Shaping a small helical binder to the surface of ApaG

A protein surface built from strands and loops poses a mixed chemical problem. Its nonpolar side chains can be covered, but the backbone groups and charges among them need new partners when water is pushed aside. Here an 89-residue minibinder meets such a surface on the bacterial protein ApaG. All structures and outcomes are computed, so superior and inferior refer to a predicted interface score and not to measured affinity.

The target sequence: MSAGVRVEVHVKPEYAEVHSDPGNRRYLFIYHVSIYNAGTVSVQLLSRYWQISDADGRVEEVQGDGVVGQQPVIAAGQAFYYHSFCVLETPVGCMQGSYRMSRPDDGEVFDVPIAAFTLAVPGSLN

The starting binder: EEEEEEEILSVEEIERKIKEKKEEIEKNPGDKEALESFLSFLQRVRVSNNDSHTDDDHYYLPLIAEAVFFLLKYAGSDFKKEIKRALFA

Computed backbone of the complex, before any changes:
Amino acid sequence: MSAGVRVEVHVKPEYAEVHSDPGNRRYLFIYHVSIYNAGTVSVQLLSRYWQISDADGRVEEVQGDGVVGQQPVIAAGQAFYYHSFCVLETPVGCMQGSYRMSRPDDGEVFDVPIAAFTLAVPGSLN
Amino acid sequence: EEEEEEEILSVEEIERKIKEKKEEIEKNPGDKEALESFLSFLQRVRVSNNDSHTDDDHYYLPLIAEAVFFLLKYAGSDFKKEIKRALFA
């Protein structure tokens, strides 16, 4: 069903120190996402799912259509780039998830995993 | 025909609107319509500035995030989920 589809997701998080407020347990992280279509057919991003956890063991789930108001169609050999943010109450946490996608040519729906990555204030993992 | 392509606001206009929305909520913290209006505004700003073509995009996103900290202070659990669904892409 999803044979011939190859989508590579890379995420680079960064801590936004200037706009965070640790004294009030407000930690802002910006994450930059690159979605590369390494396959041979177009794919369309339909929705996203995130699981966000923090150092207190709290887990939040986010589910929504598109990303930043878009459901991009990504042609073979092209990438789609966006950035977004999340807030934590602890200096360390983790994000992971998936994109729900389709092949526009036949309407087949499939999930693309987003490997877990750490959100951390620099030096907080010592 | 009144549709406006004014979806690109200056940083000053965004800051002024955020201040107005915060004041509206502080005067009536239980006003769900005001909370939803504020969230809708932030979502529109986020969409209008999603193209990272200039350094100004760095300023818009933190402004939205700081407004989210404010909204989370007044939000009940269901509305917190709405905020995250709307803004955590």

In the starting model, the binder's second helix sits by target V68 and H83, its third helix crosses target F85, and its fourth helix and tail run past target R48. Each round applies swaps to the parent, the best design so far. Swaps always name binder residues.

Round 1. What does N50Y/R85N do to the starting design?

Result: The score is essentially unchanged, and the parent stays. In a binder loop, Y50 keeps the asparagine's contact with target V68 and also reaches Q70 and F80. On the fourth helix, N85 retains the backbone hydrogen bond to target R48 and adds a bond to the backbone of Q63. These extra contacts bring no clear benefit.

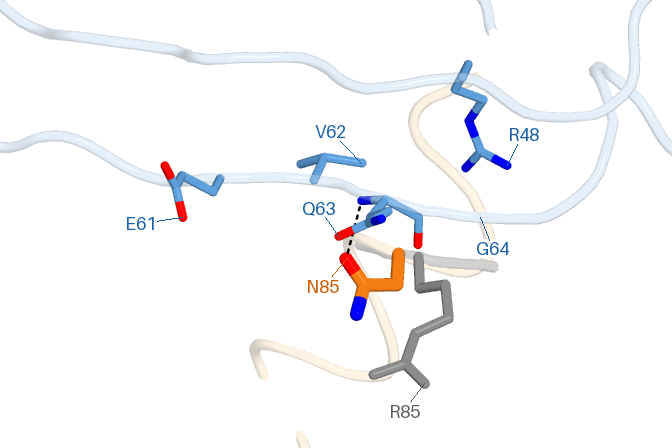
R85N, with the old side chain in gray, the new one in orange, and target residues including R48 and Q63 in blue. The close-ups each come from a single predicted structure, whose polar contacts are dashed; the description keeps to bonds found in a majority of the models.

Round 2. How does P62L/R85S fare?

Result: It is superior by the score and becomes the parent. On the third helix, L62 lies against target H19, as the proline did. S85 keeps the backbone bond to target R48 and gains a hydrogen bond to the Q63 backbone. Leucine may suit the helix better than proline, but the paired swaps share the credit.

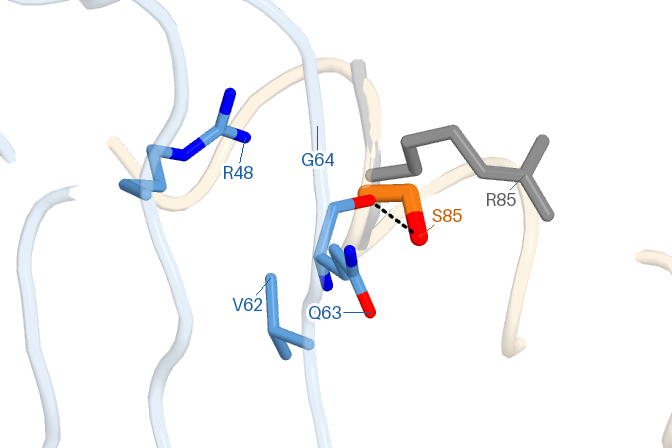
R85S beside target R48, V62, Q63 and G64.

Round 3. What happens with R46K/K84E?

Result: The design is far inferior by the score and is dropped. In the parent, R46 rests on target V68 and hydrogen-bonds to the H83 backbone, while binder K84 forms a salt bridge with target E60. The variant cannot be placed reliably, so its contacts are unknown. Losing arginine's broad hydrogen-bonding tip and setting one acid near another are both plausible costs.

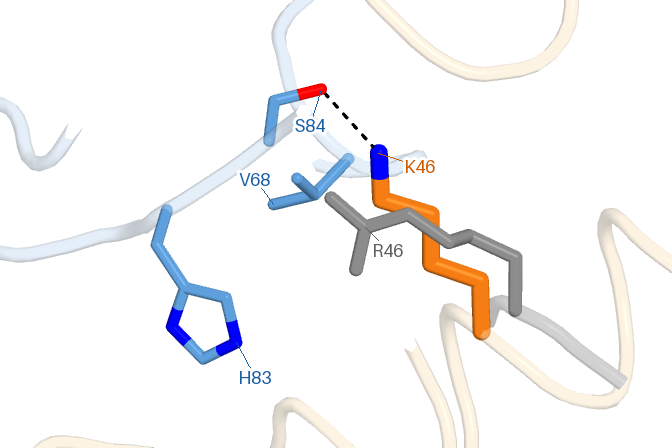
R46K with target V68, H83 and S84.

Round 4. Where does L62A/A89S land?

Result: The score rates it inferior, so the parent stands. A62 still touches target H19, though with less side chain to offer. At the binder's tip, S89 preserves the backbone bonds to target Y31, W50, Y82 and S84 and adds a bond to the target V68 backbone. Binder R46 loses its contact with that valine. Thinner packing may outweigh the new bond.

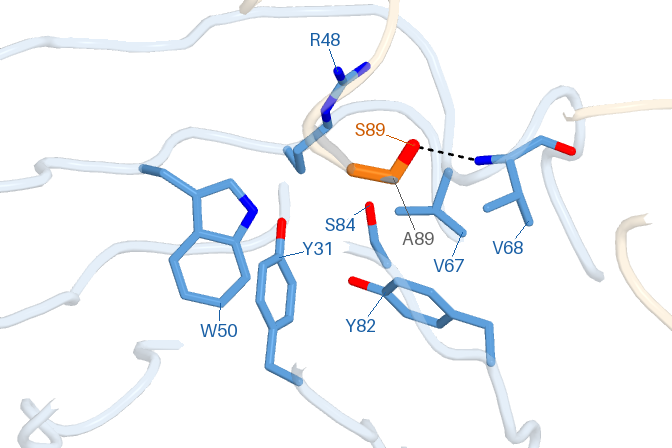
A89S among target Y31, W50, V68, Y82 and S84.

Round 5. What comes of R46I/I64W?

Result: This pair is inferior by a wide margin and is discarded. I46 still meets target V68, but its hydrocarbon side chain cannot make arginine's bond to the target H83 backbone, which binder N50 now engages. W64 stays on target F85. Nearby, binder L61 loses target H83 and S84, and binder A65 loses target L28, suggesting that the bulky tryptophan unseats the third helix.

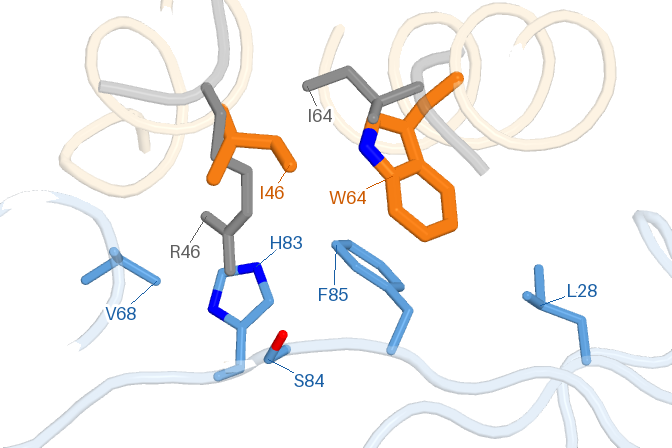
R46I/I64W with target L28, V68, H83, S84 and F85.

Round 6. How does F69D/F88D compare with the parent?

Result: It is far inferior by the score, and neither swap is kept. Binder F69 had covered target R26, L28 and V87, and binder F88 had nestled among target I52, V62, F85 and C86. Both aspartates only graze the surface, and hydrogen bonds to target R48, H83 and S84 are lost. Short, charged side chains are probably poor substitutes in these largely nonpolar places.

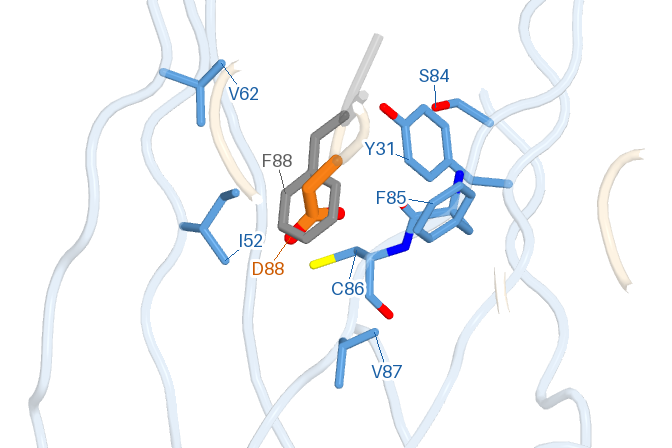
F88D amid target I52, V62, F85 and C86.

Round 7. What about F69Y/A86L?

Result: The variant scores as inferior and is set aside. Y69 holds on to target R26 and V87 but loses L28. On the fourth helix, L86 only brushes target R48, like the alanine before it. The added hydroxyl may shift the ring at 69 unfavorably, although a cost from the leucine cannot be excluded.

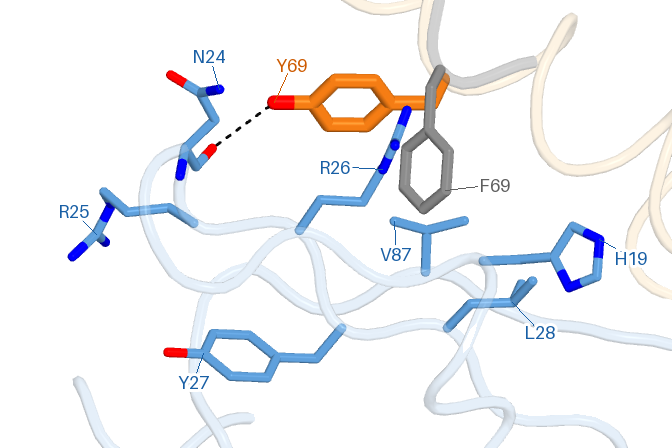
F69Y near target R26, L28 and V87.

Round 8. What is the effect of F69M/L87F?

Result: By the score it is inferior, and the parent remains. M69 touches target L28 and V87 but gives up R26. Binder F87 lies on target F85 as the leucine did, yet lacks its backbone bond to target S84. The binder's last two residues also rearrange, losing packing against target V62, R48 and V67. The larger ring may be pushing the tail out of position.

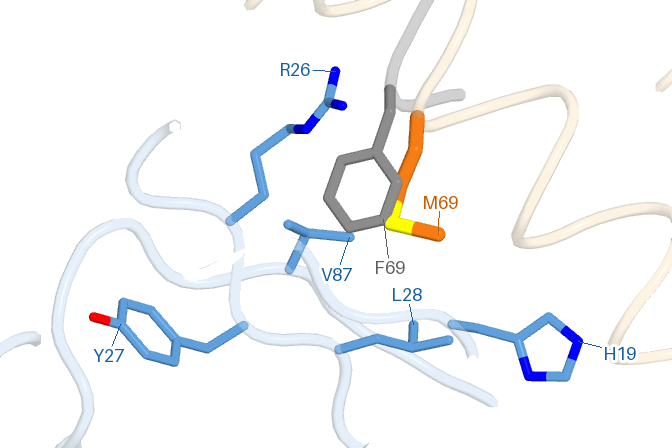
F69M alongside target R26, L28 and V87.

Round 9. How does the design respond to S85R/F88Y?

Result: It scores about level with the parent, which is retained. Restoring arginine at 85 removes the bond to the target Q63 backbone. Y88 keeps phenylalanine's contacts with target I52, V62, F85 and C86 and adds a hydrogen bond to the V87 backbone. The two effects may cancel, or both may be small.

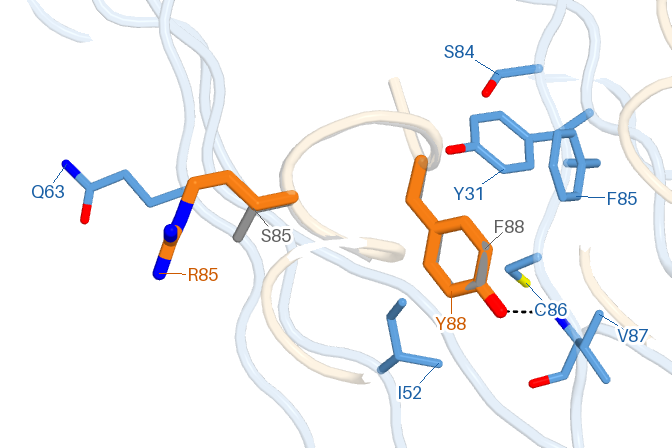
S85R/F88Y with target I52, Q63, F85, C86 and V87.

Round 10. What follows from L61T/V68A?

Result: An inferior score leaves the parent in place. T61 still reaches target I30, H83, S84 and F85, but binder A68 hardly meets target F85, which the valine had covered. Binder I64 also leaves that ring, and binder R46 and L87 lose their hydrogen bonds to the target. Shrinking this nonpolar face of the third helix seems to loosen the fit more widely.

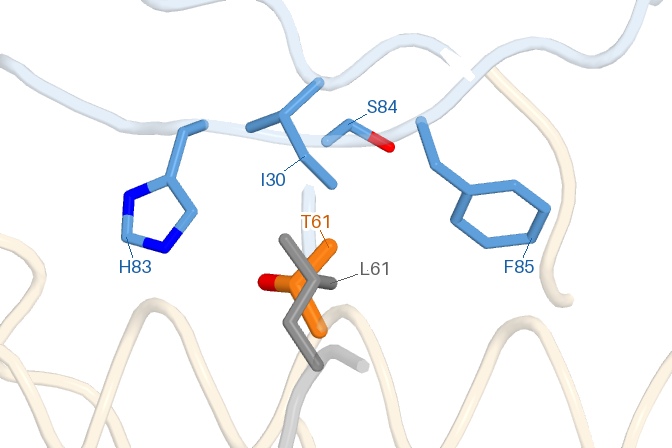
L61T against target I30, H83, S84 and F85.

Round 11. How does R46S/L61K turn out?

Result: It is inferior by the score and goes no further. S46 has no lasting contact with the target, where arginine had both packing and a hydrogen bond. K61 keeps target H83 and S84 but loses I30 and F85. Serine is probably too short, and lysine's charge is a likely mismatch for leucine's nonpolar neighbors.

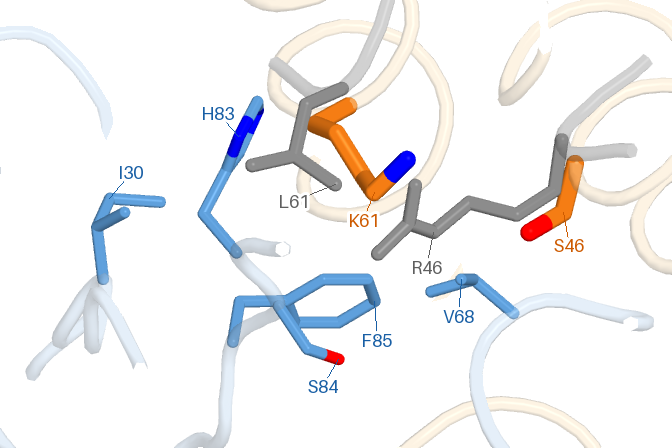
R46S/L61K with target I30, V68, H83, S84 and F85.

Round 12. What does F88Y/A89S do?

Result: The score hardly moves, so the parent carries on. Y88 again bonds to the target V87 backbone, and S89 to the target V68 backbone. Meanwhile, binder position 89 loses its backbone bond to target Y31, binder R46 its bond to target H83, and binder L87 its packing on target F85. It looks like an even exchange.

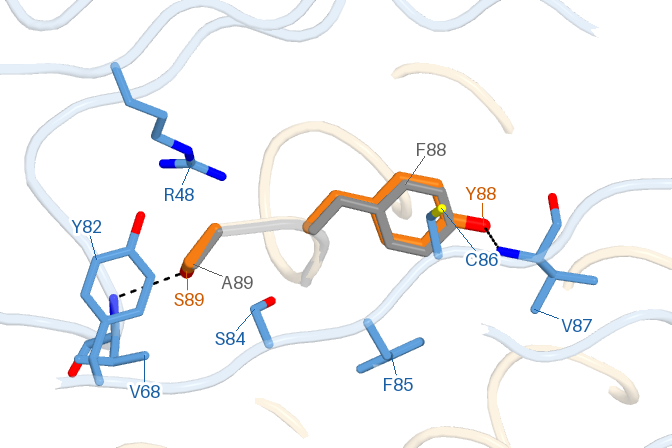
F88Y/A89S near target V68, Y82, F85 and V87.

Round 13. Where does F69M/F88Y stand?

Result: The pair is superior by the score and becomes the new parent. M69 contacts target R26 and V87, dropping L28. Y88 keeps the aromatic packing and bonds to the target V87 backbone, and binder L72 now rests on that valine too. Each swap has appeared with other partners without a gain, so they may cooperate around target V87, though neither is tested alone.

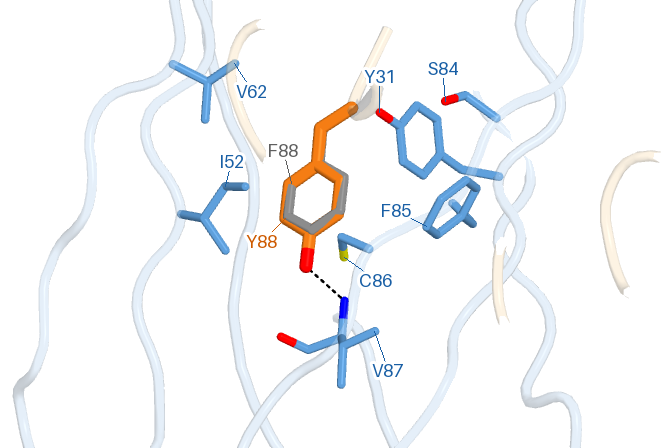
F88Y among target I52, V62, F85, C86 and V87.

Round 14. What happens with L72F/A89S?

Result: The score is comparable, and the swaps are not adopted. On the third helix, F72 meets target V87 just as leucine does, finding no further partner. S89 keeps alanine's backbone bonds and adds packing and a hydrogen bond at target V68, again without an evident advantage.

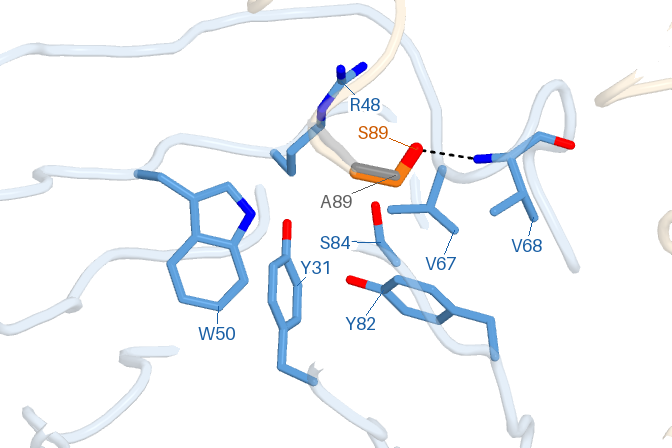
A89S beside target Y31, W50, V67, V68 and Y82.

Round 15. How does D51S/A65N fare?

Result: The score marks it far inferior, and the parent is kept. Binder loop position 51 has no persistent target contact with either residue, and N65 touches target L28 and F85 as alanine did. The contacts alone do not explain the drop. One possibility is the cost of burying a larger, polar amide between two nonpolar side chains.

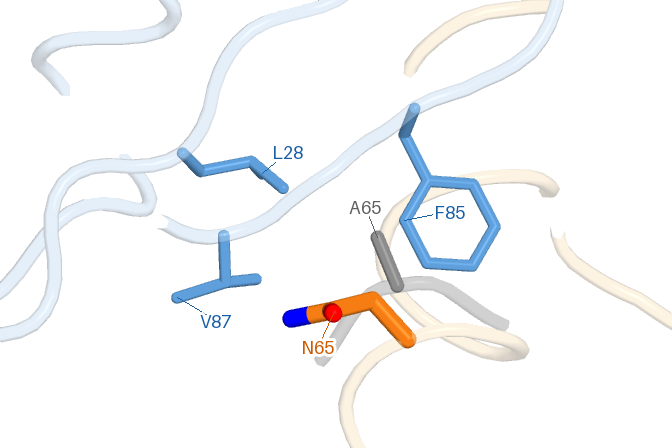
A65N with target L28, F85 and V87.

Round 16. What comes of N50H/H58L?

Result: It roughly ties with the parent, which stays. H50 takes over asparagine's contact with target V68. Early in the third helix, L58 lies against target I30, whereas the histidine lay against target H83. Binder L62 also picks up target I30, and binder S85 bonds to the target Q63 backbone. Both swapped positions appear to allow some variety.

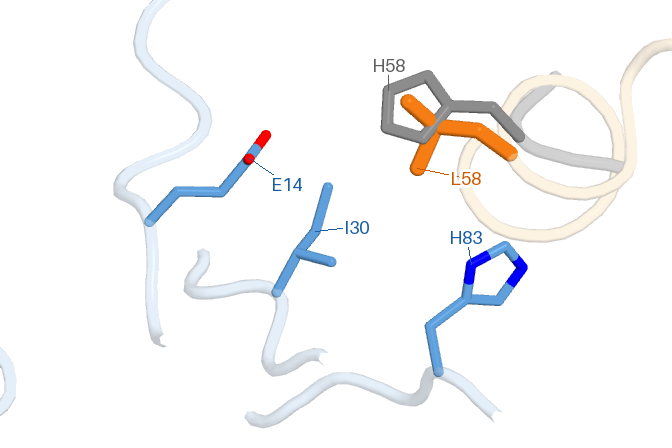
H58L near target E14, I30 and H83.

Round 17. What is the effect of L62V/V68Y?

Result: This design is far inferior by the score and is dropped. V62 still touches target H19, but binder Y68 finds no stable contact, where the valine had sat on target F85. Binder R46 loses its bond to target H83, and binder L61 leaves target S84. Tyrosine may be too large here, and the branched valine at 62 may also suit the helix poorly.

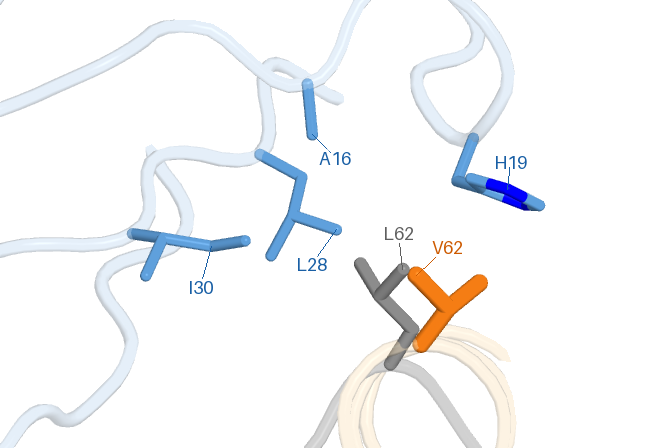
L62V with target A16, H19, L28 and I30.

Round 18. How does D51M/L62I compare?

Result: The score is much the same, and the parent is unchanged. Like the aspartate, M51 makes no lasting contact with the target. I62 preserves leucine's packing on target H19, and binder E66 gains a hydrogen bond to that histidine. A nonpolar side chain of leucine's size seems acceptable at 62.

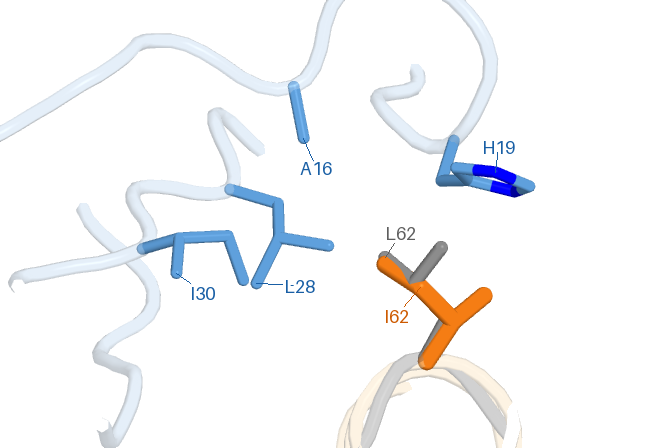
L62I beside target A16, H19, L28 and I30.

The best design overall comes from round 13. It carries P62L/F69M/R85S/F88Y and is far superior to the start by the score, with a confidently predicted interface.

Its sequence: EEEEEEEILSVEEIERKIKEKKEEIEKNPGDKEALESFLSFLQRVRVSNNDSHTDDDHYYLLLIAEAVMFLLKYAGSDFKKEIKSALYA

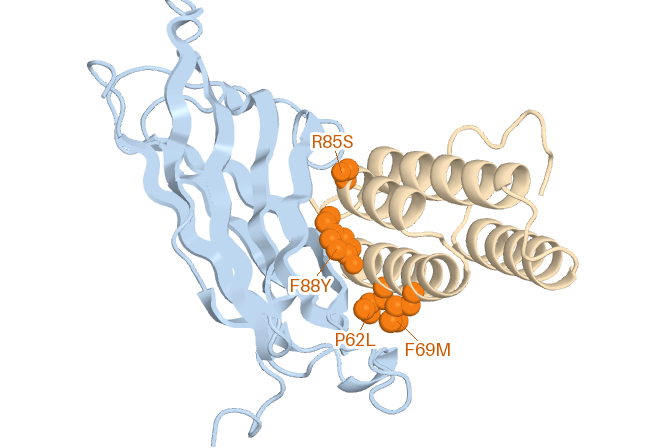
The final complex, with the target in pale blue, the binder in pale orange, and side chains that differ from the start as orange spheres.

For this site on ApaG, the predictions favor a closely fitted nonpolar helix face over target L28, I30, F85 and V87. On the binder, that means leucine at 61, isoleucine at 64, a small alanine at 65, valine at 68 and leucine or phenylalanine at 72, with leucine or isoleucine at 62 against target H19. Methionine at 69 is favored together with tyrosine at 88, whose ring packs among target I52, V62, F85 and C86 while its hydroxyl reaches the V87 backbone.

The predictions also favor keeping the polar anchors: binder R46 at the target H83 backbone, binder K84 opposite target E60, and the backbone bonds from binder 85, 87, 88 and 89 to target Y31, R48, W50, Y82 and S84. Because swaps come in pairs, the warnings are inferences. The lower-scoring designs include those that replace binder R46, put polar or charged side chains at 61 or 65, put acids at 69, 84 or 88, shrink 62 or 68, or place large rings at 64, 68 or 87. An added contact is often not enough to improve the prediction, so preserving the existing fit comes first.